User: The target is an HTH cro/C1-type domain-containing protein from Roseobacteraceae, possibly just one domain of it.

Target sequence: MDLLTKEKLARRHDDSVEACAIRLRAARLMTGLSQADAAAEAGASNTALNNAERARNYPQTKVMRWLYRAHRVDFNFLLAGEFSQLPADVQSAIFAILSDMNETPATDQKSN

Starting nanobody: EVQLVESGGGLVQAGGSLRLSCVASGIAVSRLYPAWYRQPPGNERDWVATIAEGKTYYADSVKGRFTVSRDNAKNTLYLQMNSLEPEDTATYYCWDNARFIWGQGTLVTVSS

The predicted pose of the binder on its target:
Amino acid sequence: MDLLTKEKLARRHDDSVEACAIRLRAARLMTGLSQADAAAEAGASNTALNNAERARNYPQTKVMRWLYRAHRVDFNFLLAGEFSQLPADVQSAIFAILSDMNETPATDQKSN
Amino acid sequence: EVQLVESGGGLVQAGGSLRLSCVASGIAVSRLYPAWYRQPPGNERDWVATIAEGKTYYADSVKGRFTVSRDNAKNTLYLQMNSLEPEDTATYYCWDNARFIWGQGTLVTVSS
Repeated sequence: MDLLTKEKLARRHDDSVEACAIRLRAARLMTGLSQADAAAEAGASNTALNNAERARNYPQTKVMRWLYRAHRVDFNFLLAGEFSQLPADVQSAIFAILSDMNETPATDQKSN
Repeated sequence: EVQLVESGGGLVQAGGSLRLSCVASGIAVSRLYPAWYRQPPGNERDWVATIAEGKTYYADSVKGRFTVSRDNAKNTLYLQMNSLEPEDTATYYCWDNARFIWGQGTLVTVSS
């Protein structure tokens, strides 16, 4: 996948709540965990995680710290769409998921 | 104790097929958050596939050739590998994202 395509998929430099929601959802899907199980691992409520994935709020720091510590997805990716610092295997998974989300956009009704 | 045990690796000619198995013990396979990874000789670990929300995501290099499936009755996750290429030569690992558990790996060698 070329650099320009990665920049578009990650919405690089876009710090809007909508862009953060897309990156957060991709990172959670990379873990394979449901919203409920991901929220439990992060010490956050299922409602809080669902709202962040629906672009109603920015992700809570609890959720971002969990993704960083457990799954090697850092704050610069989640909040700003920077990706060159991500481990190669994490990048491969995240961009495959972002690419699929762009082709078949998921709706909030499909979570859980 | 939760354990994952891979099997089904071996020597196969280019263009051939193999099915890898990952047998779970200590947990129902339906409760795992599974992924397949591979490590080519002398290279870093690569992501192969992840199941999330009833959908499987694949690395670009294997998409259309590899298929993940699950058999709950046998407590087993499968990786069906078709149209194998020499570049698919690697040790293949089953991984659980929630428990951070690797299997021991199974070696696949694809000869030209």

Where does the nanobody sit?

Model: On a largely helical site including target R28, L29, D37, H71, I97 and D100, plus the G32–L33 loop. Numbering is sequential along each chain, not by an antibody scheme. All structures and binding outcomes here are computed, not measured in a lab. Every change is to the binder, and each mutant is compared with the incumbent, the best design so far.

User: In CDR3, F100 rests against target A70 and H71. Would F100→V make the complex more or less stable?

Model: Less stable, by prediction. Valine makes no lasting contact, probably because it is too short, although binder A98 now meets target L33.

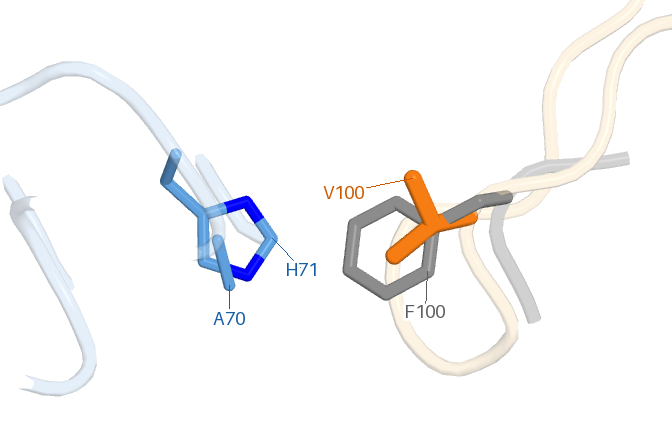
F100→V beside target A70 and H71, with the old side chain gray, the new orange and target residues blue. Each close-up shows one of several predicted models, with close polar atoms joined by dashes; a bond that most other predictions lack is treated as absent in the text.

User: In CDR2, E53 pairs with target R25 and R28 and touches L29, while K55 pairs with target D100. Is complex formation favoured by E53→D, K55→R and F100→R together?

Model: Strongly disfavoured, in the model. Salt bridges to target R28 and D100 survive, but the R25 bridge goes and binder R100 only grazes target A70 and H71. Either loss could contribute.

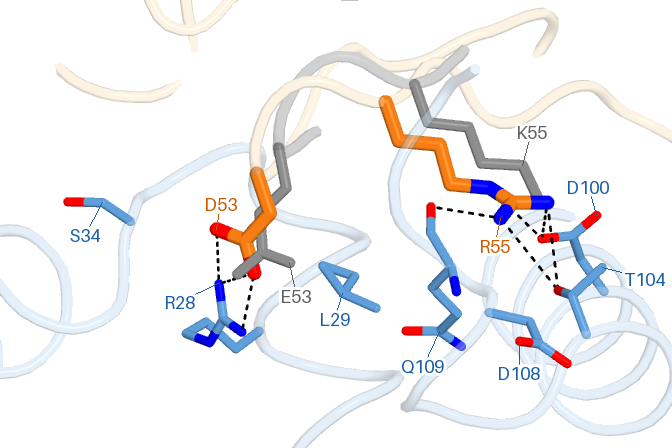
E53→D and K55→R near target R28, L29 and D100.

User: Y33, in CDR1, lies against target G32, L33 and D37, hydrogen-bonding to D37. What does Y33→R do to affinity?

Model: Reduces it, as predicted. Arginine forms a salt bridge with target D37, bonds to the G32 backbone and still touches L33, so the contacts don't explain the drop.

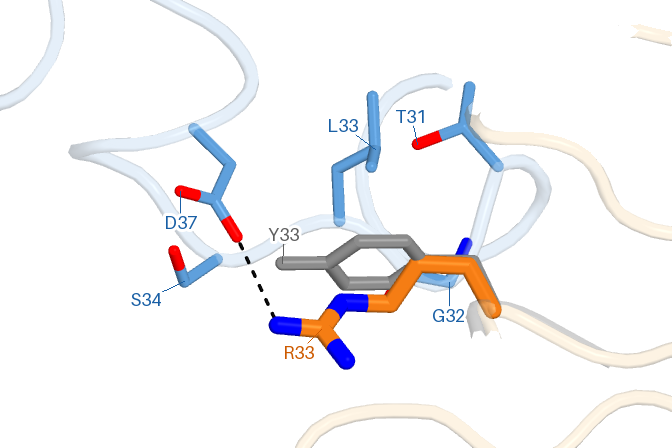
Y33→R near target G32, L33 and D37.

User: N97, in CDR3, touches target T31 and bonds to its backbone. Is a mutant with Y33→I, N97→F and F100→L a poorer binder than the incumbent?

Model: Yes, predicted to be far poorer, with no reliable placement. Removing two hydrogen-bonding side chains may matter, but no single change can be blamed.

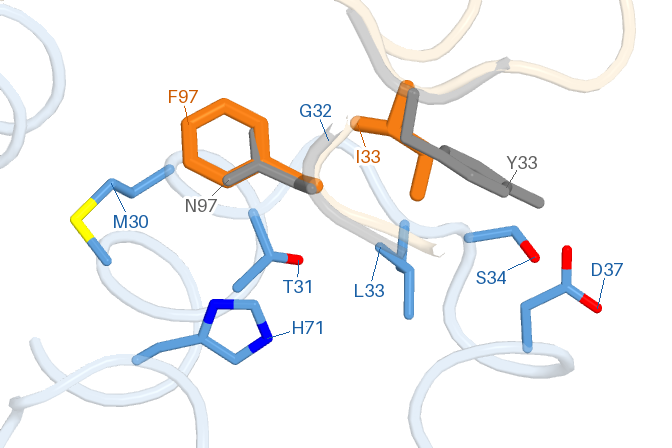
N97→F and Y33→I laid onto the earlier pose, near target T31, G32 and D37.

User: Y57, in CDR2, leans on target I97 and D100. Do Y33→H, Y57→W and F100→G reduce affinity?

Model: Yes, predicted affinity falls sharply. Tryptophan adds contact with target L29 and a hydrogen bond to D100, but histidine misses target D37 and glycine holds nothing. Those losses plausibly outweigh the gains.

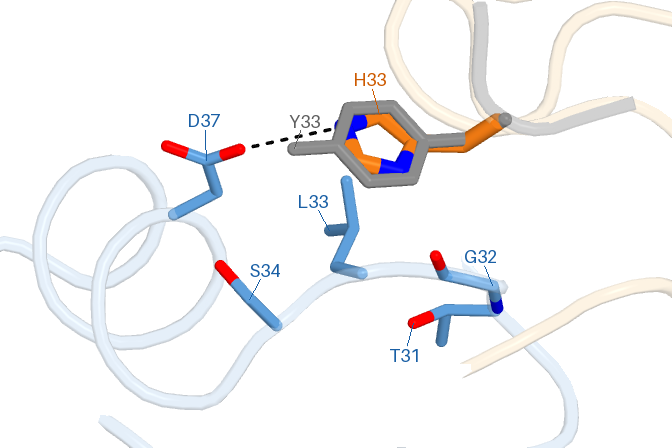
Y33→H near target G32, L33 and D37.

User: True or false: Y57→F, at that same contact, changes binding very little.

Model: False; predicted binding deteriorates. Phenylalanine still meets target I97 and D100. The missing hydroxyl seems to matter, though the contacts don't show why.

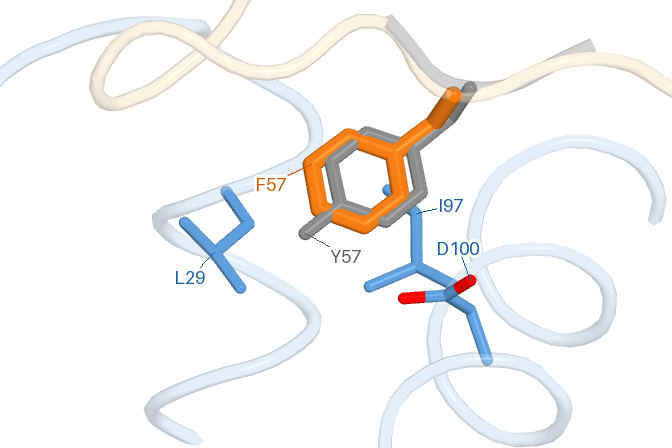
Y57→F near target L29, I97 and D100.

User: T50, in CDR2, skims target L29, M30 and G32. Would T50→S, E53→N and F100→L make the complex more or less stable?

Model: Less stable, in the model, and the nanobody docks differently. Serine has no steady partner, asparagine bonds to the backbone of target L29 and M30, and leucine moves to target R25, E53 and R54. Losing binder E53's salt bridges may help unseat the original pose.

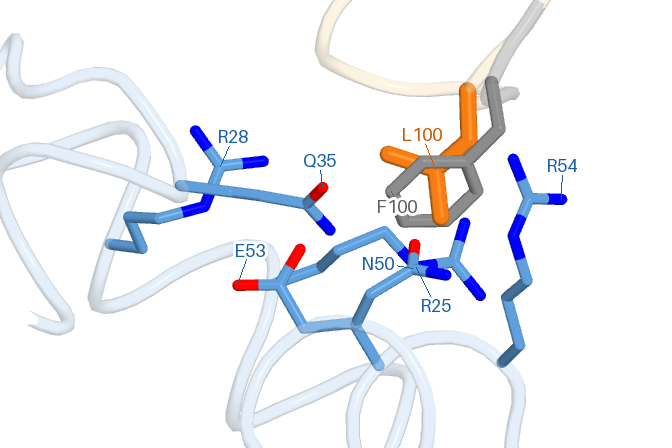
F100→L near target R25, E53 and R54, with the old binder laid onto the new pose.

User: A98, in CDR3, just brushes target L33. Is complex formation favoured or disfavoured by A98→K?

Model: Favoured, by prediction, so this mutant becomes the incumbent. Lysine only grazes target E41. Attraction to that acidic patch is plausible, but so faint a contact doesn't establish it.

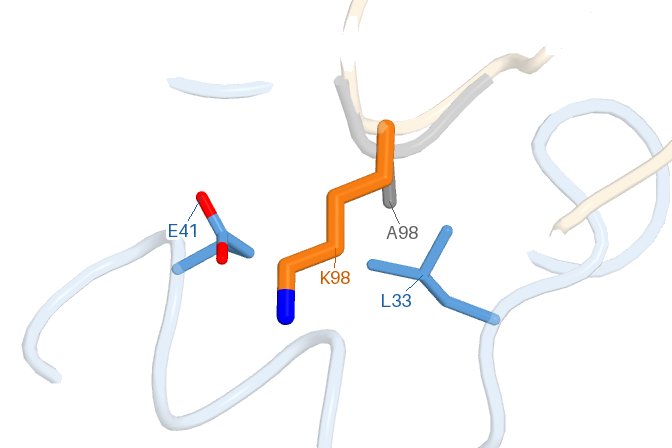
A98→K near target L33 and E41.

User: Y33 still bonds to target D37, E53 pairs with target R25 and R28, and K55 with target D100. What do Y33→R, E53→D and K55→R do to affinity?

Model: They greatly reduce predicted affinity, leaving no trustworthy pose. All three appeared in earlier losing mutants, but their shares can't be separated.

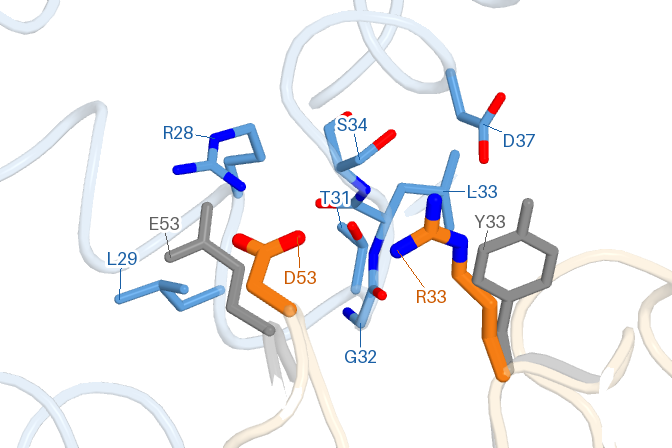
Y33→R and E53→D laid onto the earlier pose, near target R28, L29 and D37.

User: A52, in CDR2, sits against target L29 and G32, and F100 remains on target A70 and H71. Is the mutant with Y33→R, A52→V and F100→R a poorer binder?

Model: No, it is predicted to bind better, and all three changes carry forward. The pose shifts: binder R33 pairs with target D37, binder R100 with target E41, and valine adds contact with target L33. Binder E53 leaves target R25 and L29 for S34 and Q35, keeping R28. Both arginines featured in losing mutants, so their value likely depends on this combination and pose.

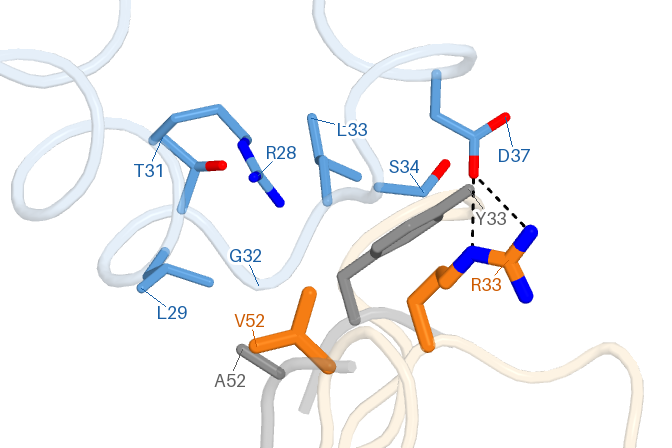
Y33→R and A52→V near target L29, G32, L33 and D37.

User: R33 and K55 form salt bridges with target D37 and D100, respectively. Do R33→N and K55→A reduce affinity?

Model: Yes, computed affinity drops steeply. Asparagine touches target G32 and L33 instead, and alanine finds no partner. Losing both bridges is the likely cause.

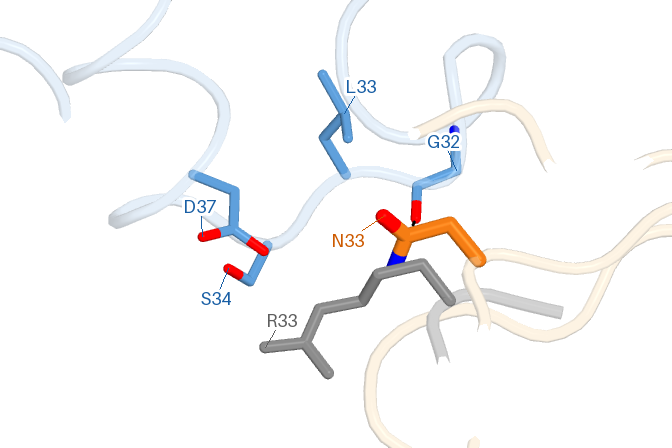
R33→N near target G32, L33 and D37.

User: In CDR2, I51 grazes target G32, Y58 grazes target A96, and Y57 now covers target L29, I97 and D100. True or false: I51→R, Y57→L and Y58→H change binding very little.

Model: False; predicted binding deteriorates badly, with no dependable pose. Y57 has the most contact to lose, but the other changes could contribute.

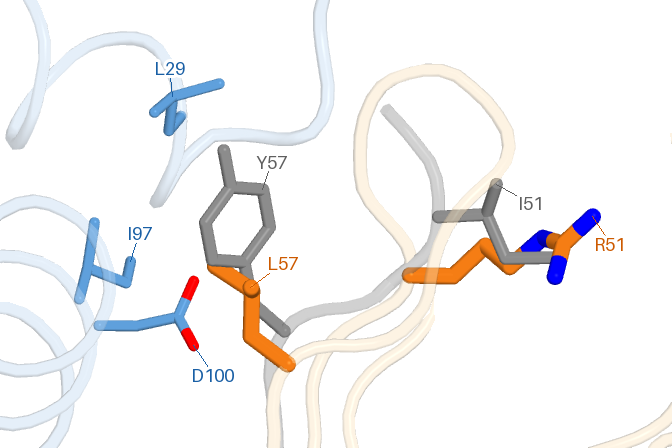
Y57→L and I51→R near target L29, I97 and D100.

User: Would Y57→N alone, on that same patch, make the complex more or less stable?

Model: Far less stable, by prediction, and the placement is uncertain. A small polar side chain probably cannot replace the ring against target L29 and I97.

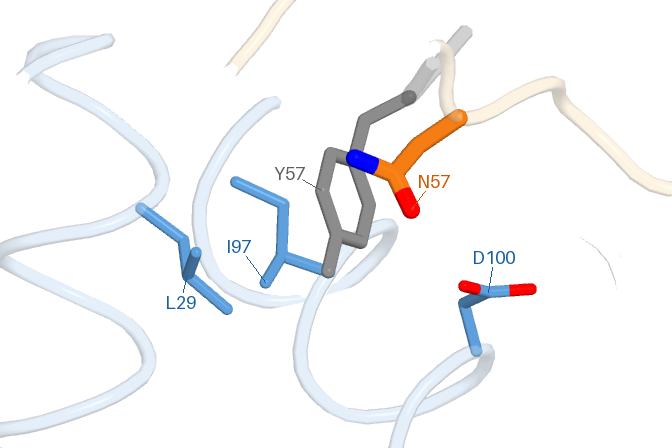
Y57→N near target L29, I97 and D100.

User: N97 now rests on target G32. Is complex formation favoured by Y57→I with N97→D?

Model: Heavily disfavoured in the model, again without a credible pose. Isoleucine may fit the tyrosine's place poorly, or aspartate may be unwelcome near the target's acidic residues.

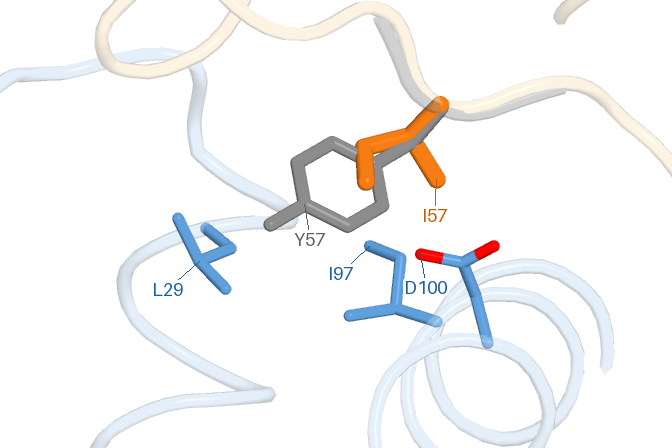
Y57→I laid onto the earlier pose, near target L29, I97 and D100.

User: In the incumbent, K98 forms a salt bridge with target D37. What does K98→Q do to affinity?

Model: Reduces it greatly, as modelled. Neutral glutamine touches target L33 instead, and a new hydrogen bond from binder R100 to target H71 doesn't compensate. With alanine also inferior earlier, positive charge seems important here.

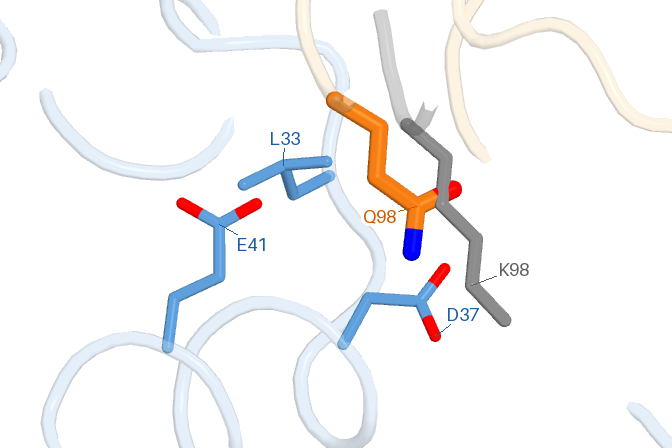
K98→Q near target L33, D37 and E41.

User: R31, in CDR1, has no regular target contact. Is the R31→E mutant a poorer binder?

Model: No, it is predicted to be about equivalent, and the incumbent stays. Glutamate also makes no steady contact, which probably explains why reversing the charge is tolerated.

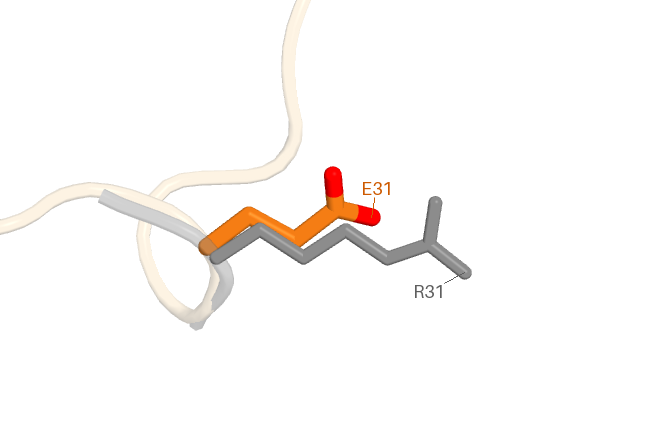
R31→E, with no target residue close enough to draw.

User: I51 brushes target G32, while E53 pairs with target R28, touches S34 and bonds to the Q35 backbone. Do I51→Y and E53→D reduce affinity?

Model: No, predicted affinity increases, and both are kept. Tyrosine still only brushes target G32; aspartate holds target R28 and trades S34 and Q35 for L29. The contacts don't clearly explain the gain, and neither change can take sole credit.

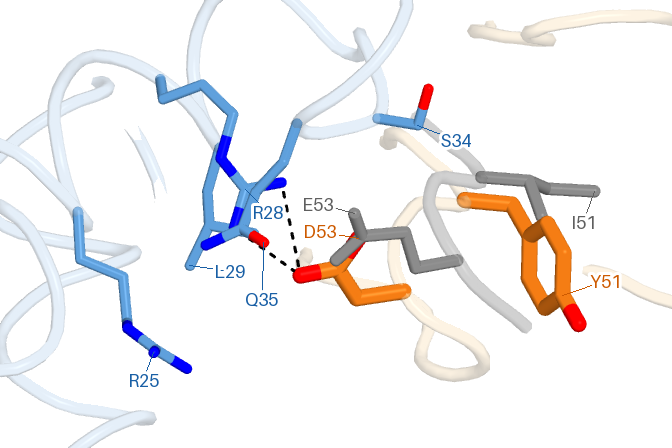
E53→D and I51→Y near target R28, L29, S34 and Q35.

User: Which design is best overall?

Model: The one carrying Y33→R, I51→Y, A52→V, E53→D, A98→K and F100→R. It is predicted to bind far better than the start, with a confidently modelled interface.

Final sequence: EVQLVESGGGLVQAGGSLRLSCVASGIAVSRLRPAWYRQPPGNERDWVATYVDGKTYYADSVKGRFTVSRDNAKNTLYLQMNSLEPEDTATYYCWDNKRRIWGQGTLVTVSS

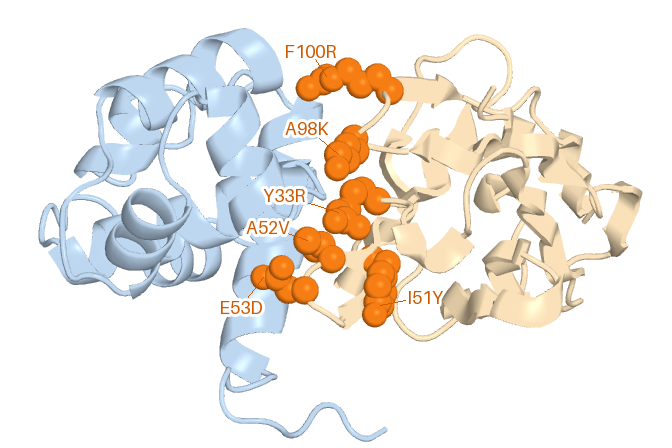
The whole final complex, target pale blue and binder pale orange, with side chains that differ from the start as orange spheres.

User: What does this target want from a binder?

Model: The predictions favour complementary charges around a packed centre. Positive binder residues R33 and K98 meet target D37, R100 meets target E41, and K55 meets target D100, while an acid at binder position 53 pairs with target R28. Of these, only position 98's benefit is shown in isolation; the arginines succeed alongside V52, with K98 in place.

For packing, they favour tyrosine at binder position 57, against target L29, I97 and D100. Binder V52 lies on target L29 and G32, N97 on target T31 and G32, and framework W47 on target A93, A96 and I97.

They argue against replacing binder Y57, even with phenylalanine, neutralising K98, removing the charges at 33 and 55 together, or shrinking position 100. Nor is a new salt bridge enough by itself: Y33→R alone makes one and still lowers predicted affinity.